# Designing a minibinder against an archaeal PadR family regulator

The target is a DNA-binding transcriptional regulator of the PadR family, from Archaea.

Target sequence: MYDLTKFQRDILYVIAGQDEPHGLAIKDELEEYYENEIHHGRLYPNLDEVVDKGLVEKGKVDRRTNYYTITARGQRELEARREWEDQYVGELLSSTE

Starting minibinder: SEEEEKAFLEELKEILGKAKSPEEALKAIEEAFDKYEGVEPDEVLVQAALETGNYKLFREMIEFYLESPGYHDDVFYEAGKLFEEIINQ

All structures and binding effects described here are computed, not measured in the laboratory.

## Along the target's R63, R64 and Y44

The first design changes the binder's E37→Y and K81→H, a probable impairment to binding. In the starting design, the backbone of the binder's loop residue E37 hydrogen-bonds to the target's R63, while K81, in helix 5, forms a salt bridge with the target's D48. Histidine is mostly neutral and would replace that bridge poorly, but the variant has no reliable pose to check this against. The starting sequence remains the working design.

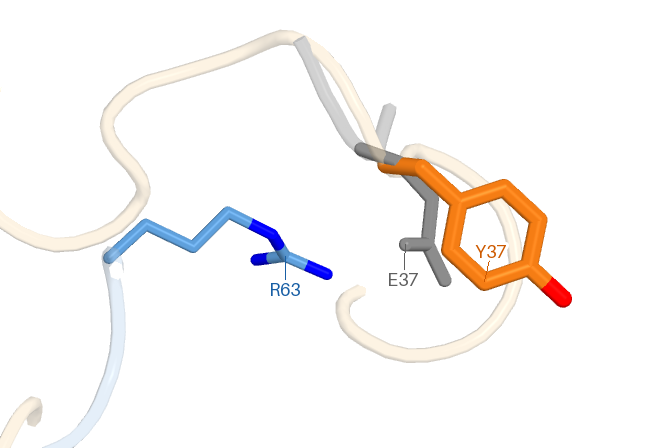
E37→Y near the target's R63, with the old side chain in gray, the new one in orange and target residues in blue. The close-ups each come from a single predicted structure, whose polar contacts are dashed; the discussion ignores those that don't recur across predictions.

Our model estimates that D73→E with E78→K greatly diminishes binding. The binder's D73, in the loop before helix 5, forms a salt bridge with the target's R64. E78 pairs with the target's K58 and hydrogen-bonds to its N66, although it also lies near the acidic D48. No convincing complex emerges, but a lysine at 78 would presumably face K58 with a like charge. Neither change is kept.

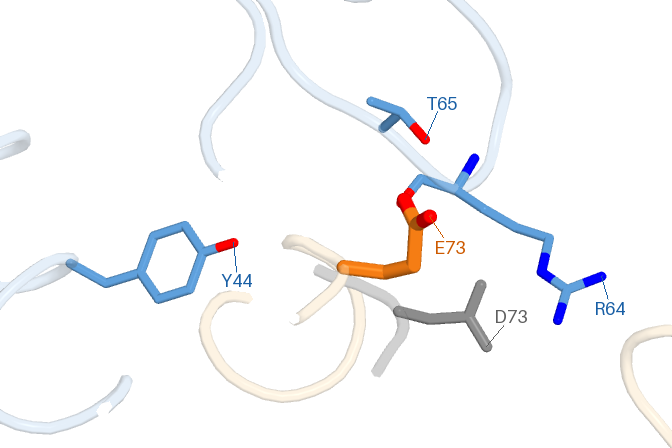
D73→E laid onto the earlier design's pose, with the target's Y44, R64 and T65.

With D73→E and Y77→H, the binder may well bind far less avidly. Y77, in helix 5, lies against the target's helical Y44, P45 and D48 and hydrogen-bonds to D48. Histidine's smaller ring would cover less of that surface. The placement is again uncertain, and the longer acid at 73 could share the blame, so the working design stands.

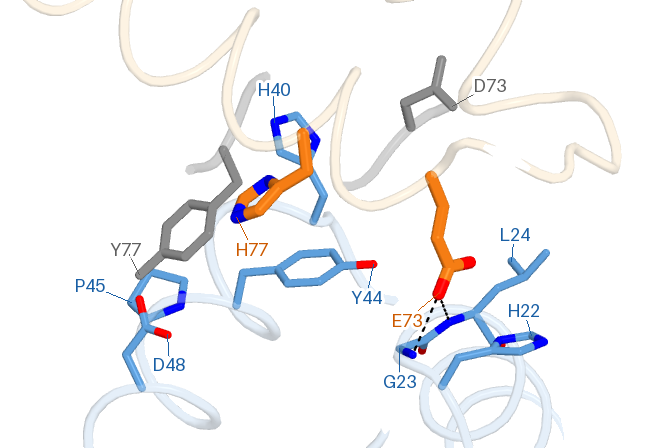
Y77→H and D73→E, with target residues including H40, Y44, P45 and D48.

When you put V39→I and S68→Q into the binder, predicted affinity holds about level. Both are loop positions. I39 makes a backbone hydrogen bond to the target's R63, which valine only grazed, and the binder's E40 now rests against that arginine. Q68, however, gives up serine's backbone hydrogen bond to the target's H40. Gain and loss may cancel, and the pair is not adopted.

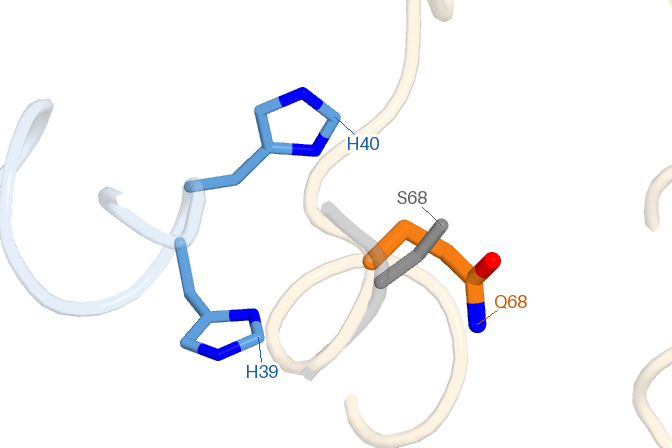
S68→Q beside the target's H39 and H40.

Under Y36→Q and Y77→R, the interface is expected to become much weaker. The binder's Y36, in a loop, only brushes the target's R63, so the well-engaged Y77 is the likelier source of trouble. Arginine could in principle pair with the target's D48, but it lacks a broad aromatic face for Y44 and P45. This is inference, since the variant finds no dependable pose. Both changes are dropped.

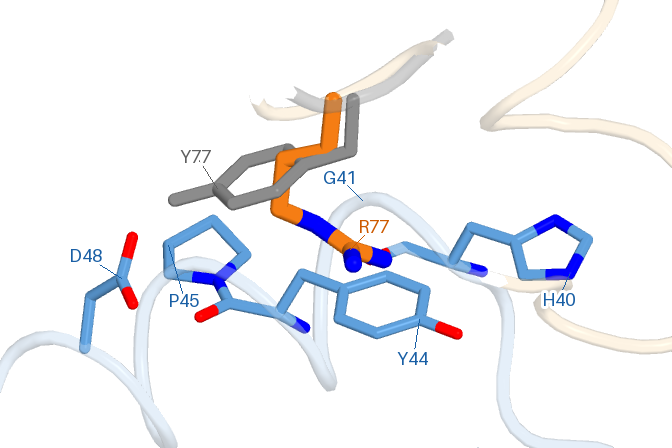
Y77→R laid onto the earlier design's pose, with the target's H40, G41, Y44, P45 and D48.

Y65→F with D73→E is a probable impairment. The binder's Y65, in helix 4, contacts the target's H40 through both packing and a backbone hydrogen bond, neither of which obviously needs the hydroxyl. With no trustworthy pose, the contacts cannot settle the cause. Still, D73→E has now fared badly with three different partners, hinting that charge alone is not enough opposite the target's R64. The working design is unchanged.

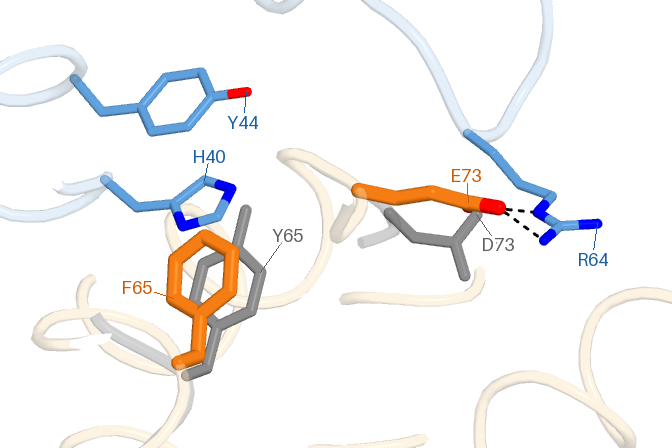
Y65→F and D73→E, with the target's H40, Y44 and R64.

Our model estimates that E30→M with Y77→W greatly boosts binding. Position 30, in helix 2, hardly reaches the target's R64 before or after. W77 keeps tyrosine's contacts with the target's Y44, P45 and D48, including the hydrogen bond to D48. Nearby, the binder's Y65 gains packing and a hydrogen bond with Y44, and its H72 meets the target's G23, though D73 no longer packs against R64.

The larger indole plausibly covers this patch better while still offering a hydrogen-bond donor, but its effect is not separated from methionine's. Both changes enter the working design.

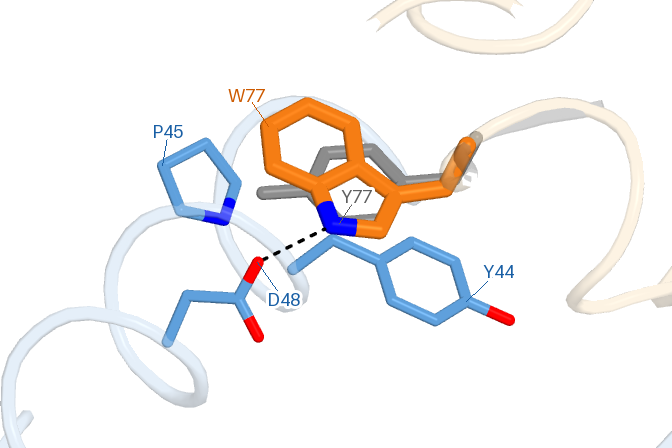
Y77→W against the target's Y44, P45 and D48.

## The binder's loops and the target's H40, K60 and R63

With P69→Q and D73→L, the binder may well bind much less avidly. Q69 keeps proline's loop contacts and adds a hydrogen bond to the target's E37. L73 rests against the target's R64 but cannot form aspartate's salt bridge. The binder's V75 gains a backbone bond to R64, while its Y65 and S68 lose theirs to H40 and its own E37 loses the one to R63. Losing both the charge and proline's rigidity may unsettle the loop, and the pair is set aside.

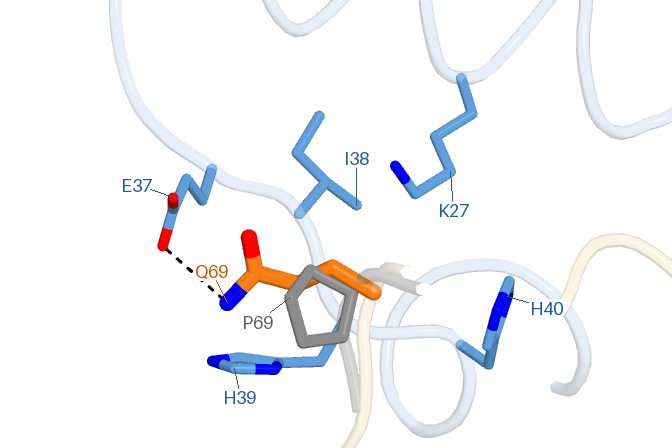
P69→Q with the target's K27, E37, I38, H39 and H40.

When you put E40→Q and Y71→R into the binder, predicted affinity falls. Neutralizing the binder's E40 removes its salt bridge with the target's K60. R71 makes a backbone hydrogen bond to the target's H40, but the binder's Y65 and S68 lose theirs, and its H72 lets go of the L24 backbone. Both loop changes also make the binder more positive, which may suit this rather basic surface poorly. Neither is retained.

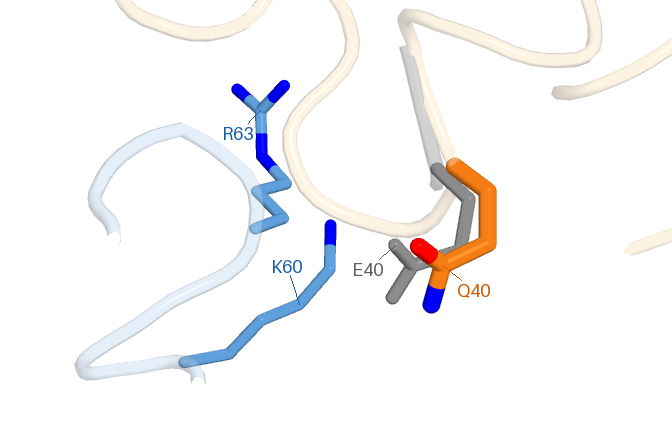
E40→Q near the target's K60 and R63.

Under T52→S and G70→E, the interface is expected to become stronger. Position 52, in helix 3, makes no lasting contact either way, and E70 loses glycine's backbone hydrogen bond to the target's H40. Backbone bonds from the binder's S68 and P69 go too. In exchange, the binder's V39 backbone bonds to R63, its D42 pairs with K60 and its L66 packs against Y44. The benefit seems indirect, and the contacts do not reveal which change supplies it. Both are carried forward.

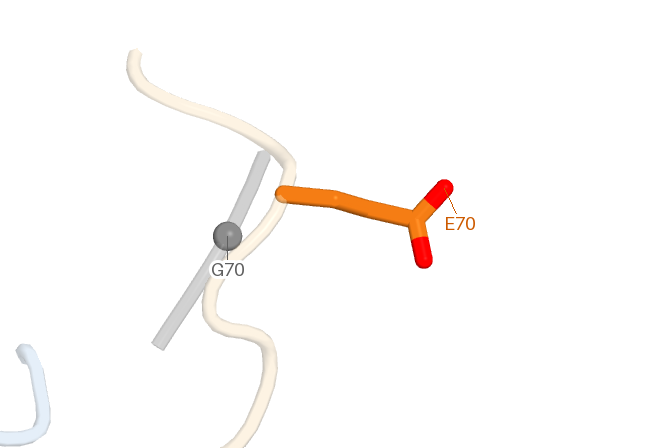
G70→E, with no target residue close enough to be drawn.

D34→S with P41→S is a probable impairment, and a large one. In helix 2, S34 loses aspartate's salt bridge with the target's R64. S41, at the start of helix 3, still touches R63 as proline did, but the backbones of the binder's F33, E37 and V39 all release that arginine. New contacts, including a salt bridge from the binder's E5 to R63, apparently do not compensate. The acid and the rigid proline may together keep the two arginines seated, and both stay in the working design.

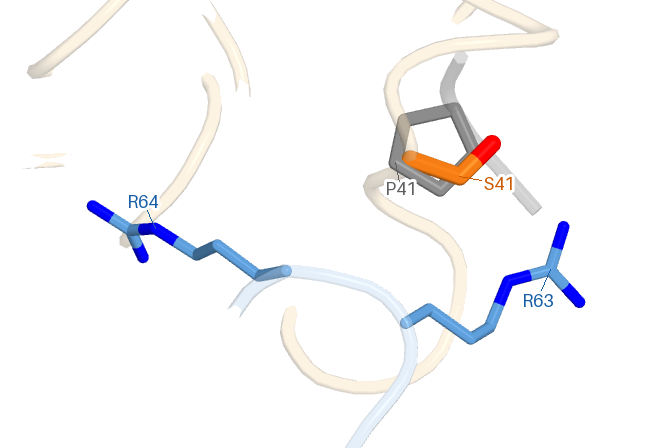
P41→S beside the target's R63 and R64.

Our model estimates that D42→L with H72→F boosts binding. L42, in helix 3, abandons the salt bridge to the target's K60. In the loop, F72 trades histidine's hydrogen bonds to the target's H40 and L24 backbone for packing across G23, L24 and H40. The binder's S68 regains its backbone bond to H40, while Y65 and E67 each lose one to the target. A nonpolar ring plausibly suits the surface around L24, although leucine's contribution is not isolated. Both changes join the working design.

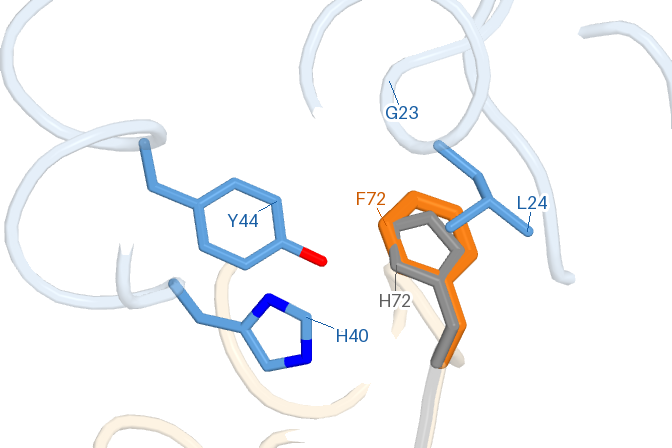
H72→F among the target's G23, L24, H40 and Y44.

With Y36→K and D73→I, the binder may well bind far less avidly. K36 loses tyrosine's faint contact with the target's R63, and I73 only skims R64 and Y44, forfeiting the salt bridge. The binder's F72 picks up packing on K27, L43 and Y44, but its F33 and V39 lose their backbone bonds to R63. Removing an acid and adding a base near two arginines is probably unfavorable, and the pair is discarded.

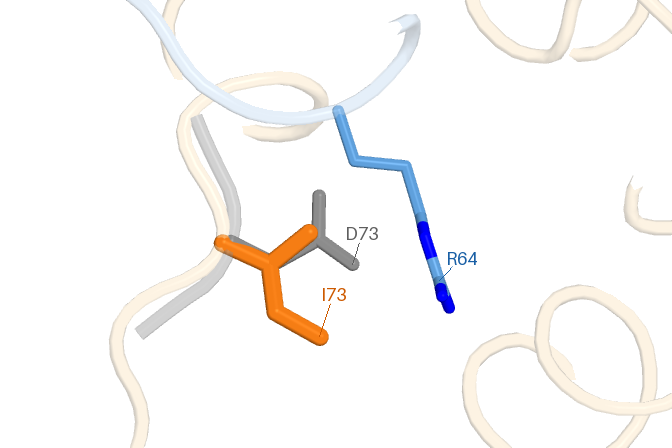
D73→I next to the target's R64.

## Against the target's helix from H40 to D48

When you put P41→D and W77→L into the binder, predicted affinity falls sharply. The binder's P41 had packed against the target's R63, and W77 against Y44, P45 and D48. Leucine is hydrophobic but has neither a flat ring nor a donor for D48. No credible pose is found, so the damage cannot be divided between the two sites. The working design stays as it is.

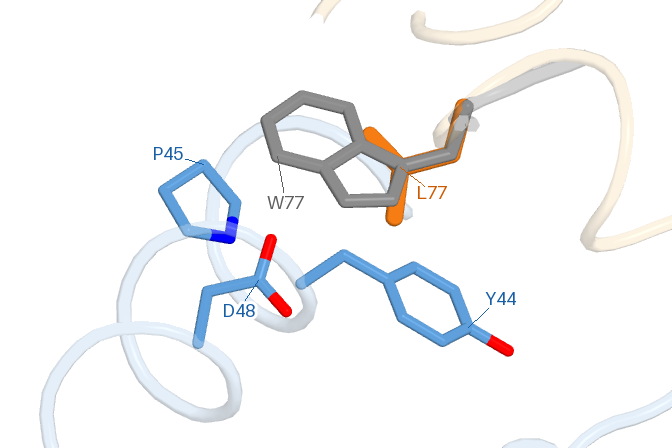
W77→L with the target's Y44, P45 and D48.

Under F33→Q and L66→E, the interface is expected to become weaker. Q33, in helix 2, keeps phenylalanine's contacts and adds a hydrogen bond to the target's R64. E66, in helix 4, retains the backbone bonds to the target's H40 and G41 but loses leucine's packing on H40 and Y44, and the binder's W77 stops packing against D48. A carboxylate is probably a poor filler between those rings. Neither change is taken up.

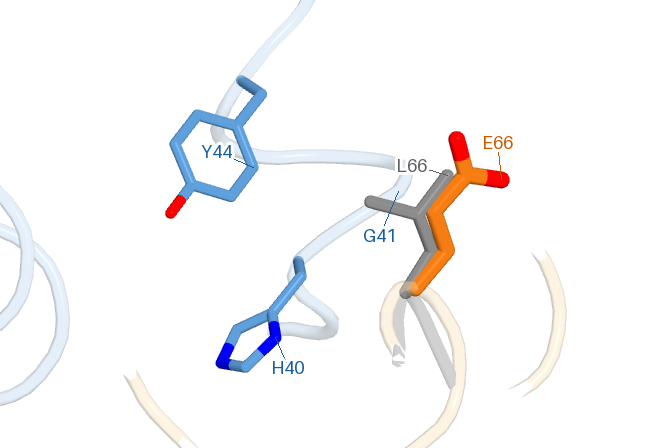
L66→E with the target's H40, G41 and Y44.

Y36→S with L66→I is probably a severe impairment. S36 gains a backbone hydrogen bond to the target's R63 as the binder's E37 loses one. I66 scarcely reaches the target's H40 and G41, giving up both the packing and the backbone bonds. The binder's F72 gains contact with L43, but W77 again loses its packing on D48. Isoleucine branches closer to the backbone than leucine, so shape seems to matter here as well as hydrophobicity. These changes are left out.

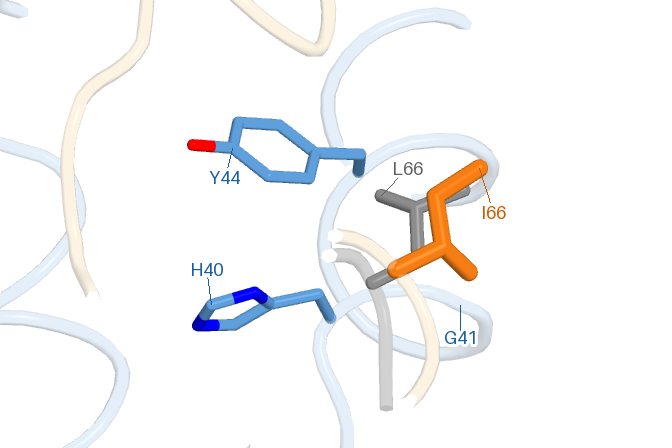
L66→I with the target's H40, G41 and Y44.

## What this target wants from a binder

The best design carries E30→M, D42→L, T52→S, G70→E, H72→F and Y77→W. It is predicted to bind far better than the start, with a confidently modelled interface.

Final minibinder: SEEEEKAFLEELKEILGKAKSPEEALKAIMEAFDKYEGVEPLEVLVQAALESGNYKLFREMIEFYLESPEYFDDVFWEAGKLFEEIINQ

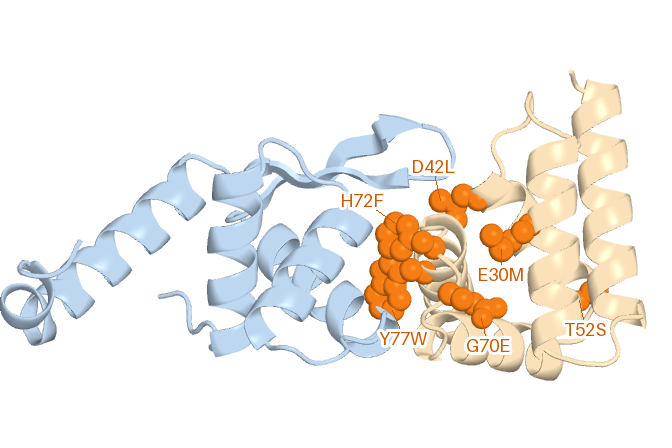
The whole final complex, with the target in pale blue, the binder in pale orange and side chains that differ from the start as orange spheres.

Changes came in pairs, so preferences at single positions are inferences. Against the target's H40 to D48 helix, the predictions favor a large aromatic with a hydrogen-bond donor at binder position 77, ideally tryptophan, along with leucine at 66 and tyrosine at 65. Phenylalanine at 72 extends this packing to the target's G23 and L24.

Around the target's R63 and R64, they favor aspartates at binder positions 34 and 73, proline at 41, and an undisturbed backbone from 33 to 39 to hydrogen-bond with R63. In helix 5, E78 and K81 complement the target's K58 and D48. The binder's D74 engages Y44, R64, T65 and N66, but was never varied.

The predictions argue against histidine, arginine or leucine at 77, glutamate or isoleucine at 66, replacing D73 even with glutamate, and adding positive charge near the target's basic residues. An extra hydrogen bond is unlikely to help if it comes at the cost of the packing on Y44 or the hold on the two arginines.